# Designing a minibinder against a DUF2934 protein

The target is a DUF2934 domain-containing protein from Methylococcaceae.

Target sequence: MSVERRSKNRLQPEEFRQRWIADAAYYRARNRAFAAGGALEDWLEAEKEFNAMLINRYLANVAEDDDDMTIIGLQKLAQTMGLEESYKIHDKKILIHFLQKATGKDPCFQTGSASSTICDQHPDCLWRYECKKLMARWL

Starting binder sequence: SEEEKEAKKEVKEIKELVKESAKETGQPEKTILKRFIRYLEEYPDPFPENFKTILKLLKKLLD

Modelled complex:
Amino acid sequence: MSVERRSKNRLQPEEFRQRWIADAAYYRARNRAFAAGGALEDWLEAEKEFNAMLINRYLANVAEDDDDMTIIGLQKLAQTMGLEESYKIHDKKILIHFLQKATGKDPCFQTGSASSTICDQHPDCLWRYECKKLMARWL
Amino acid sequence: SEEEKEAKKEVKEIKELVKESAKETGQPEKTILKRFIRYLEEYPDPFPENFKTILKLLKKLLD
């Protein structure tokens, strides 16, 4: 009988997320010498970092192919970030606002409070390119 | 008992921060708390001496 390769042990998407964030939170706690009272804050900051990484990869792929964001793509991101019923939301703006909050940012995408000048002052904005692209379409 | 007083104080502070984070992010409070509890369970050694008491109290909040 041939030797059968064992199936790969892959982390489920939620387990991968949890381990990544936990490792990052642990690093943050170590950097502050494990001072009492900061553990949840370490976790929350690490979570924002993970969410930003996923969003950045998605938006980079969209930009690389000169594509548009899709409802399904945004729903998958939001689901990963805790919006379990994201499949019921069919509005890109609502999904993007959730994703902005999931990275600790104000949900300003296409709300009229965002402007080209303000967006240029926040170079760390993940949505800057997409926001400016859509604003140019309306001009 | 002093250890228990400190654990209850920290759990109260955690409750308030979870509530604030849920409001800011739109994530359910129990989801935030459950993921944080799992993190604490995975990395128990570097945390405060009263860690087991804190963890026990946090798990009661999920009820």

All structures here are predictions, and every effect on binding comes from a computed interface score rather than a measurement.

## Trial 1

What does Leu17Phe, in the binder's first helix, do to the starting design?

It scores far below that initial baseline. Leu17 rests against the target's Leu40, Glu41 and Leu44, whereas the phenylalanine variant cannot be placed reliably on the target. Both side chains are hydrophobic, so the rigid ring may simply be too bulky here.

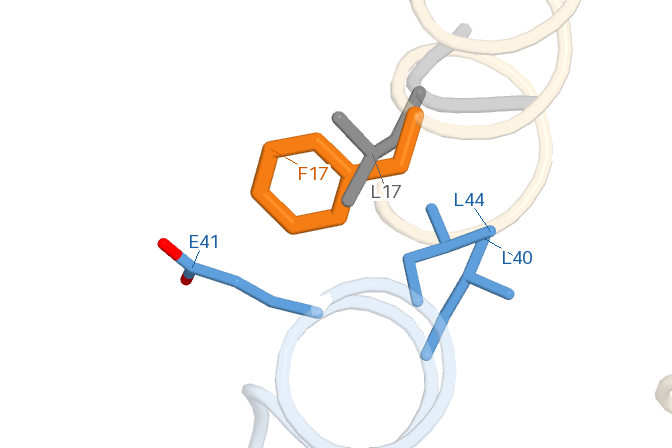
Leu17Phe beside target Leu40, Glu41 and Leu44, with the old side chain gray, the new one orange and target residues blue. Each close-up shows one of several predicted models, with close polar atoms joined by dashes; only those that persist from model to model count as bonds in the text.

## Trial 2

How does Arg38Asn, in the binder's second helix, fare?

The calculation disfavors it. Arg38 lies against the target's Gln18, which the shorter asparagine hardly reaches, and the backbone of binder Arg35 loses its hydrogen bond to the same glutamine. Enough reach to cover Gln18 seems useful.

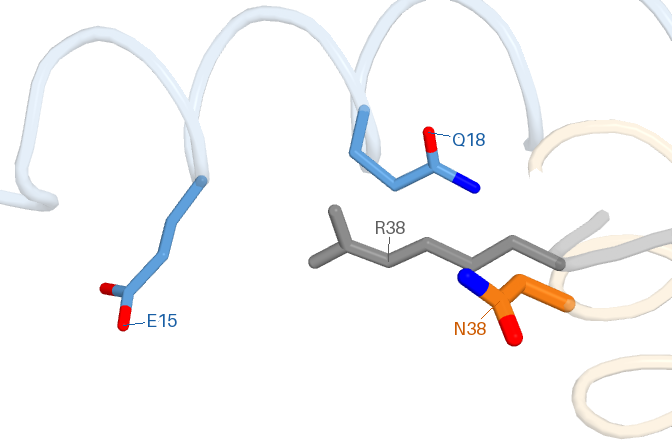
Arg38Asn with target Glu15 and Gln18.

## Trial 3

Does Ile14Val, in the binder's first helix, alter predicted binding?

Yes, it is expected to reduce affinity. Both residues contact the target's Leu40, so no lost partner explains the result. Valine is one carbon smaller and may fit less snugly.

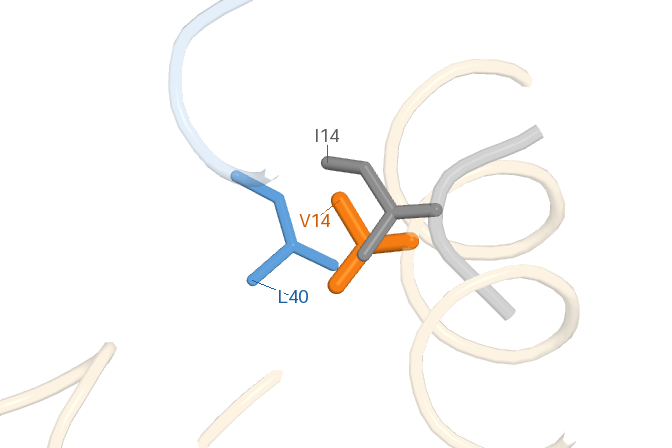
Ile14Val with target Leu40.

## Trial 4

What follows from Arg35Ile in the binder's second helix?

Computed binding goes down sharply. Arg35 forms salt bridges with the target's Glu14 and Glu47, leans on Trp43 and hydrogen-bonds through its backbone to Gln18, although the target's like-charged Arg17 is close. With isoleucine, no dependable complex emerges. A branched hydrophobic group may be a poor match for these largely polar surroundings.

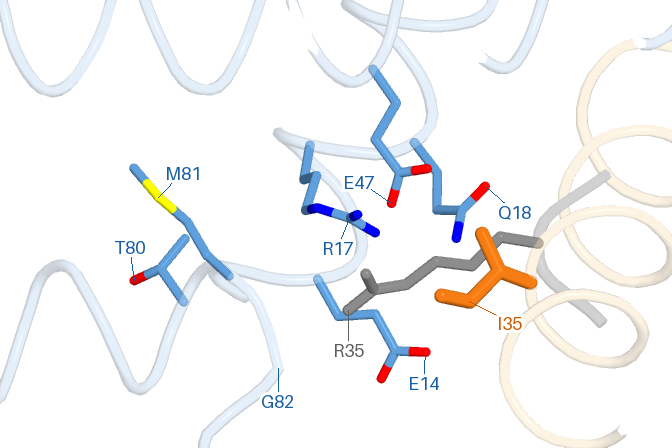
Arg35Ile among target residues including Glu14, Arg17, Gln18 and Glu47.

## Trial 5

How does Phe36Leu, in the binder's second helix, compare with the baseline?

It is far inferior by the score. Phe36 nestles against the target's Ala39, Leu40 and Trp43, and the leucine variant's placement is uncertain. This suggests that the patch needs the broad surface of a ring as well as hydrophobic character.

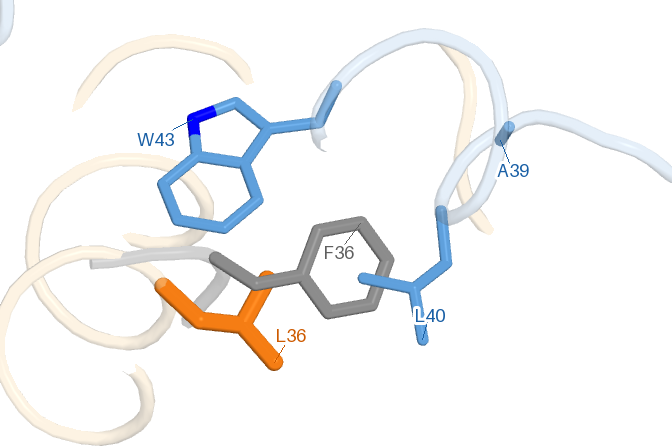
Phe36Leu with target Ala39, Leu40 and Trp43.

## Trial 6

What is the effect of Glu10Ala in the binder's first helix?

The replacement scores below the baseline. Glu10 only grazes Gly37 in a target loop, and alanine makes no consistent contact. So faint an interaction does little to explain the drop.

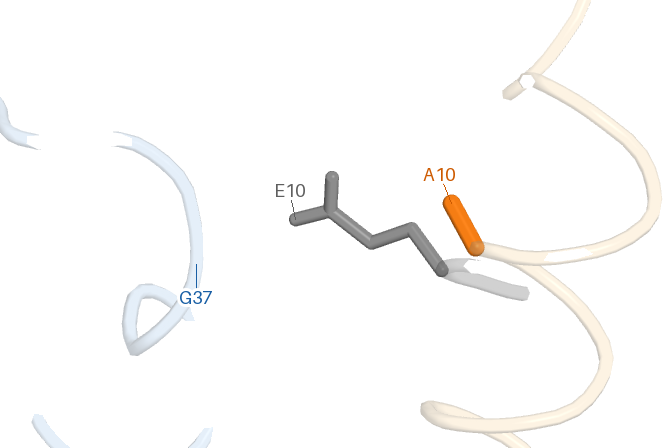
Glu10Ala with target Gly37.

## Trial 7

What happens when Glu24Asp in the binder's first helix joins Phe36Leu and Arg38His in the second?

The set is strongly disfavored by the calculation. In the baseline, Glu24 brushes target Lys101, Phe36 covers the hydrophobic patch around target Leu40, and Arg38 meets target Gln18. The variant has no trustworthy bound arrangement. Phe36Leu was damaging alone and could account for this, leaving the other two replacements unjudged.

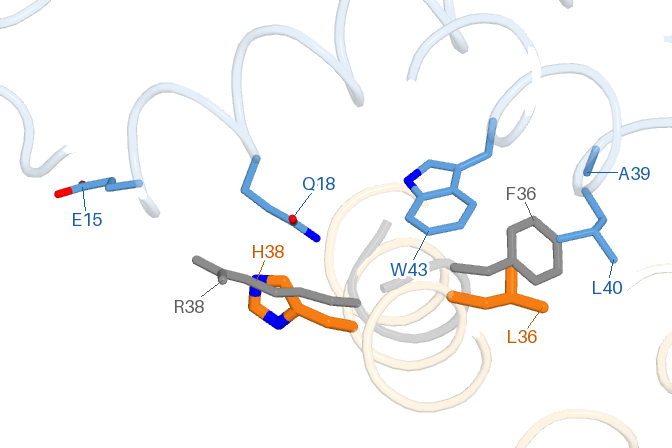
Phe36Leu and Arg38His with target Glu15, Gln18, Ala39, Leu40 and Trp43.

## Trial 8

How does the binder respond to Gln27Lys in a loop, with Phe36Met and Tyr39Gln in the second helix?

Computed binding falls steeply, and the model cannot settle on a complex. Gln27 normally hydrogen-bonds to the backbone of target Met81. Tyr39 lies against the target's Ala22, Ala25, Tyr26 and Trp43 and bonds to the Tyr26 backbone. Removing both rings that contact Trp43 is a plausible cause, though no replacement is isolated here.

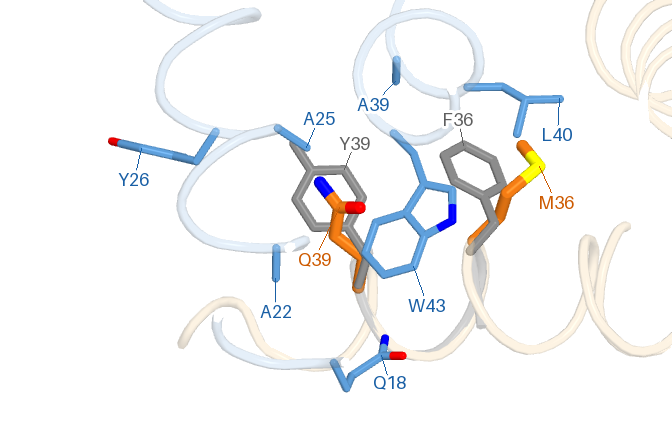
Tyr39Gln and Phe36Met, laid onto the earlier design's pose, with target residues including Ala22, Tyr26, Leu40 and Trp43.

## Trial 9

Where does Gln27Ala, in the loop after the binder's first helix, rank?

It is inferior to the baseline by the score. Alanine touches target Gly82 but gives up the hydrogen bond to the Met81 backbone. New hydrogen bonds, from binder Thr31 to target Glu84 and from binder Arg35 to the target's Thr80 backbone, apparently do not compensate. A methyl group may offer too little surface here.

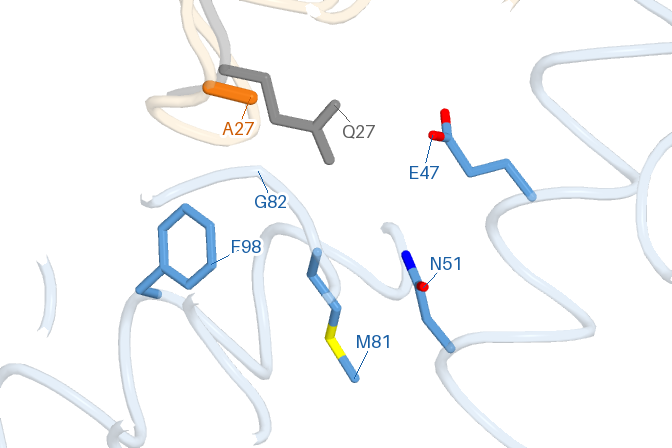
Gln27Ala with target residues including Met81, Gly82 and Phe98.

## Trial 10

What does Pro46Val, in the loop after the binder's second helix, do?

It is expected to enhance affinity greatly, and this design becomes the baseline. Proline contacts the target's Tyr26 and Phe34, while valine keeps only Tyr26, so the contacts do not explain the gain. Releasing proline's backbone constraint may let the loop sit more comfortably.

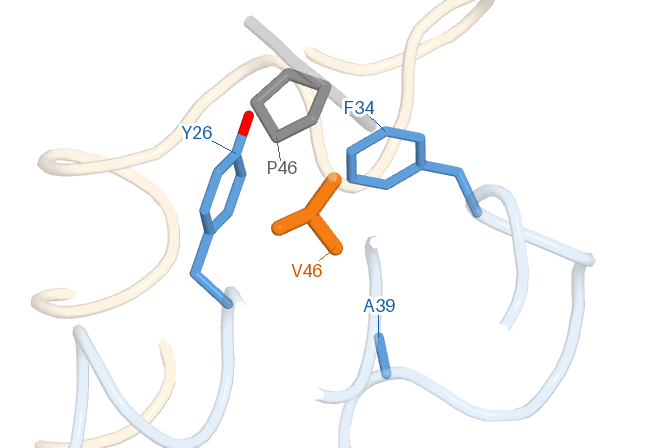
Pro46Val, with the old binder laid onto the new pose, beside target Tyr26, Phe34 and Ala39.

## Trial 11

How does Tyr43Ala, in the same binder loop, turn out?

It scores far below the baseline. Tyr43 spans the target's Ala22 and Tyr26 and hydrogen-bonds to Asp23, whereas alanine retains only Tyr26. Binder Tyr39 and Val46 also lose their packing against Tyr26, although binder Asp45 gains a hydrogen bond to it. The ring at position 43 probably helps organize its neighbors.

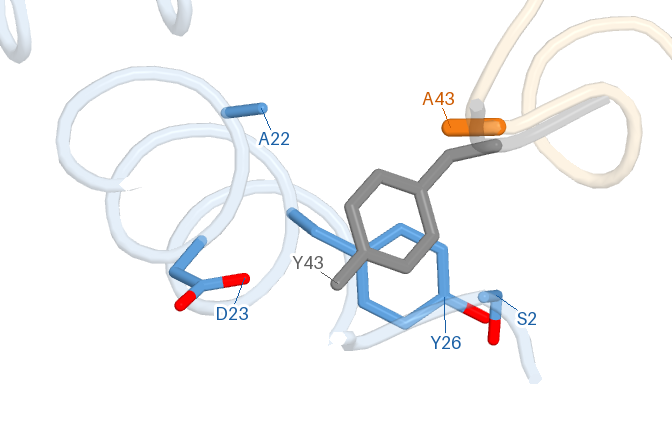
Tyr43Ala with target residues including Ala22, Asp23 and Tyr26.

## Trial 12

What does Arg38His, in the binder's second helix, do alone?

Computed binding is essentially unchanged, and the baseline keeps arginine. Histidine preserves the packing against target Gln18 that asparagine largely lost, suggesting that this contact matters more than a full positive charge.

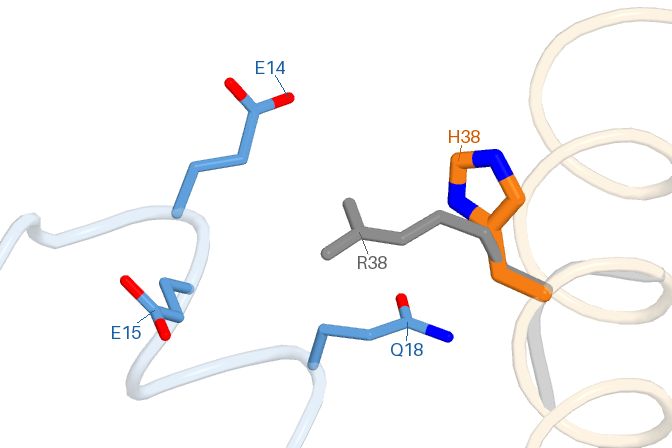
Arg38His with target Glu14, Glu15 and Gln18.

## Trial 13

How does the binder loop replacement Gln27Leu fare?

It is favored by the calculation and carried forward. Leucine trades the hydrogen bond to the target's Met81 backbone for contact with Gly82 and Phe98. Alanine lost that bond too but did not reach Phe98, so a larger nonpolar surface seems to make the trade worthwhile.

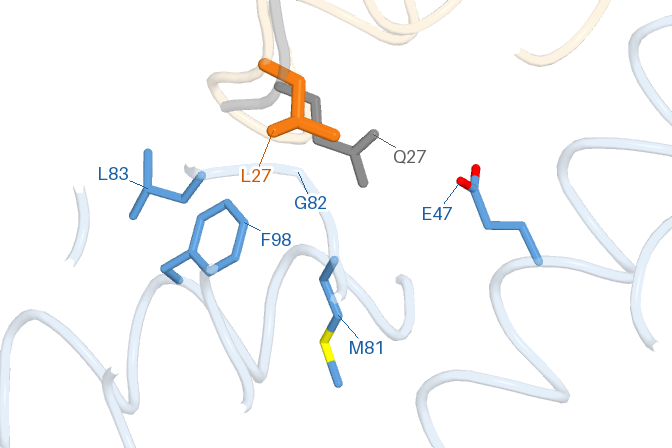
Gln27Leu with target residues including Met81, Gly82, Leu83 and Phe98.

## Trial 14

What comes of combining Phe36Glu, Arg38Gln and Tyr39Arg in the binder's second helix?

The trio is expected to reduce affinity greatly, and it yields no credible docking. Charged groups replace the two rings that meet target Trp43, while the residue against target Gln18 shortens. The cost of burying charge on a hydrophobic surface is a likely cause, but the three effects cannot be separated.

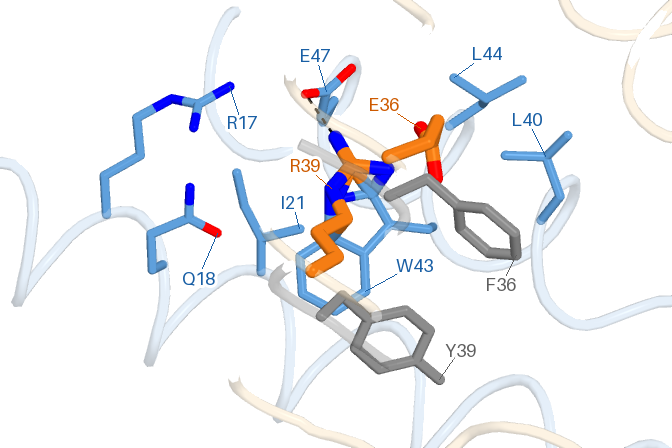
Tyr39Arg and Phe36Glu with target residues including Ile21, Leu40, Trp43 and Leu44.

## Trial 15

What happens with Tyr39Gln alone in the binder's second helix?

The variant is far inferior by the score. Glutamine still touches target Trp43 and bonds to the Gln18 backbone, but loses tyrosine's packing against Ala22, Ala25 and Tyr26 and its hydrogen bonds to the backbone of the last two. Among other shifts, binder Tyr43 gains contact with target Gln18 and Arg19 and loses its bond to Asp23. Tyr39 appears to anchor this region.

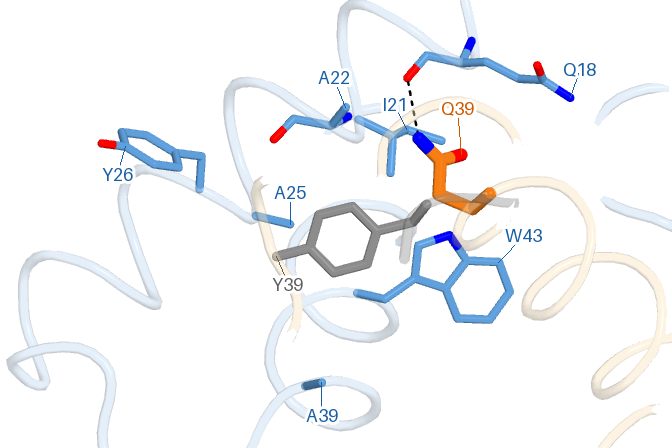
Tyr39Gln with target residues including Gln18, Ala22, Ala25, Tyr26 and Trp43.

## Trial 16

How do Arg35Gly and Glu42Met in the binder's second helix, plus Asp45Glu in the following loop, compare with the baseline?

They score about level with it and are not kept. Glycine bonds through its backbone to target Gln18 but forfeits arginine's links to Glu47, Trp43, Thr80 and Met81. It also removes the like charge near target Arg17. Met42 settles against target Ala22, and Glu45 packs and hydrogen-bonds with target Tyr26, where their predecessors made only glancing contact. Gains may offset losses, and arginine is evidently dispensable in this combination.

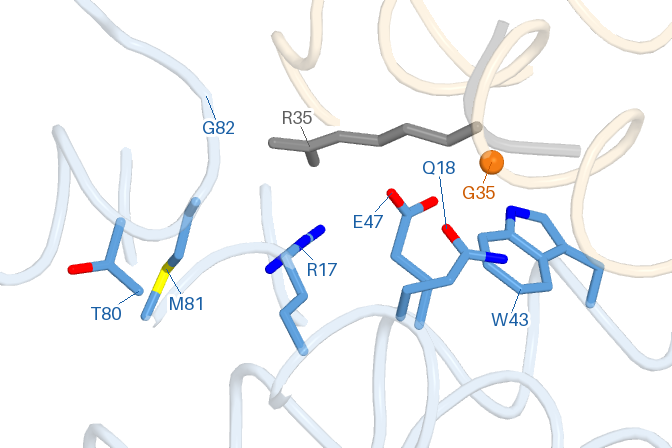
Arg35Gly with target residues including Arg17, Gln18, Trp43 and Glu47.

## Trial 17

What results from Leu17Thr and Thr25Ile in the binder's first helix, with Glu42Met in the second?

Computed binding goes up, and all three enter the baseline. Thr17 keeps target Leu40 but lets go of Glu41 and Leu44. Where Thr25 skimmed the target's Phe98 and Lys101, isoleucine presses against both and Ala102. Met42 covers target Arg19 and Ala22, and binder Leu27 adds target Leu83. Broader nonpolar contact plausibly helps, though no single replacement can take the credit.

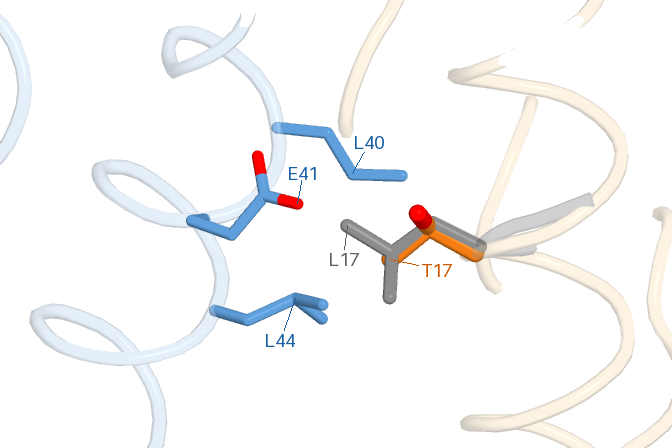
Leu17Thr with target Leu40, Glu41 and Leu44.

## Trial 18

Does the binder's Tyr39Gln behave differently on this baseline?

No, the calculation again strongly disfavors it. Glutamine touches the target's Ala22 and Trp43 and bonds to the Gln18 backbone, but tyrosine's contacts with Ala25 and Tyr26 vanish. Binder Ile25, Arg38 and Met42 also lose packing, despite gains at binder Val18 and Tyr43. The revised interface still seems to depend on Tyr39.

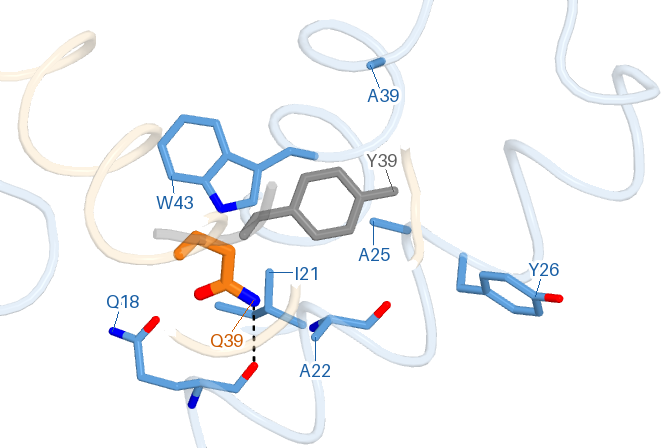
Tyr39Gln among target residues including Gln18, Ala22, Ala25, Tyr26 and Trp43.

## Trial 19

What does reversing a charge with Glu24Arg, in the binder's first helix, do?

Predicted affinity stays about the same, so Glu24 remains. Either residue only brushes target Lys101, and arginine also grazes Gly104. A salt bridge appears between binder Arg38 and target Glu14 without evident benefit. Position 24 seems peripheral.

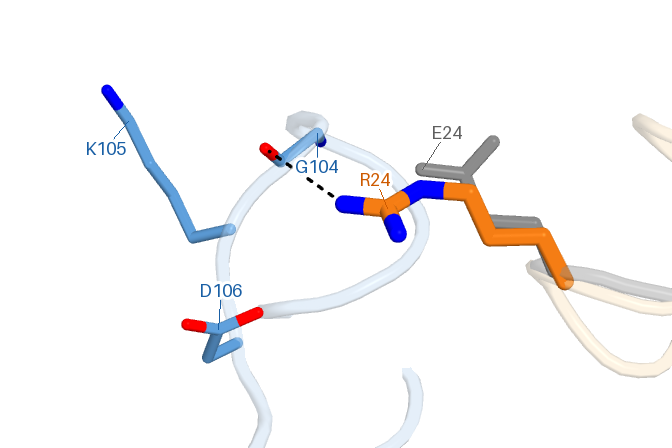
Glu24Arg with target Gly104, Lys105 and Asp106.

## What this target wants from a binder

The best design comes from trial 17. It carries Leu17Thr, Thr25Ile, Gln27Leu, Glu42Met and Pro46Val, scores far above the start and has a confidently predicted interface.

Final binder sequence: SEEEKEAKKEVKEIKETVKESAKEIGLPEKTILKRFIRYLEMYPDVFPENFKTILKLLKKLLD

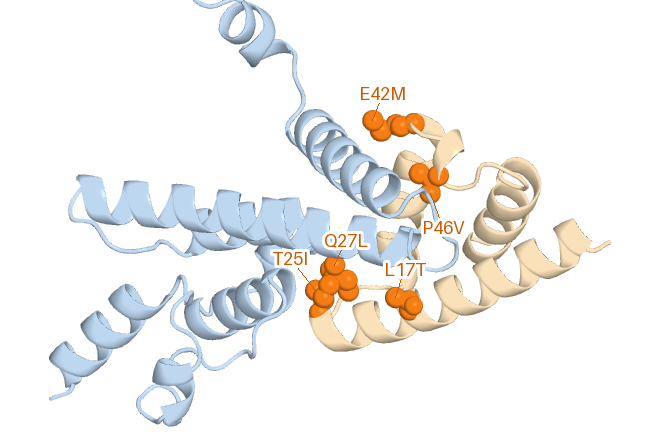
The whole final complex, with the target pale blue, the binder pale orange and side chains that differ from the start as orange spheres.

The predictions favor an aromatic core on the binder. Phe36 covers the target's Ala39, Leu40 and Trp43. Tyr39 and Tyr43 pack around the target's Ala22 and Tyr26, the first hydrogen-bonding to the target backbone and the second to Asp23.

Around that core, they favor valine over proline at binder position 46, isoleucine over valine at 14, and leucine at 27, reaching target Phe98. Binder Ile25 and Met42 extend the nonpolar contact, though their predicted benefit appears only together with Thr17. Position 38 accepts arginine or histidine, both able to lie against target Gln18, and position 24 tolerates either charge.

The calculations argue against replacing the core aromatics with smaller or charged residues, placing phenylalanine at 17 or asparagine at 38, and trimming 10 or 27 to alanine. They also strongly disfavor isoleucine at 35, although glycine is tolerated there alongside other replacements.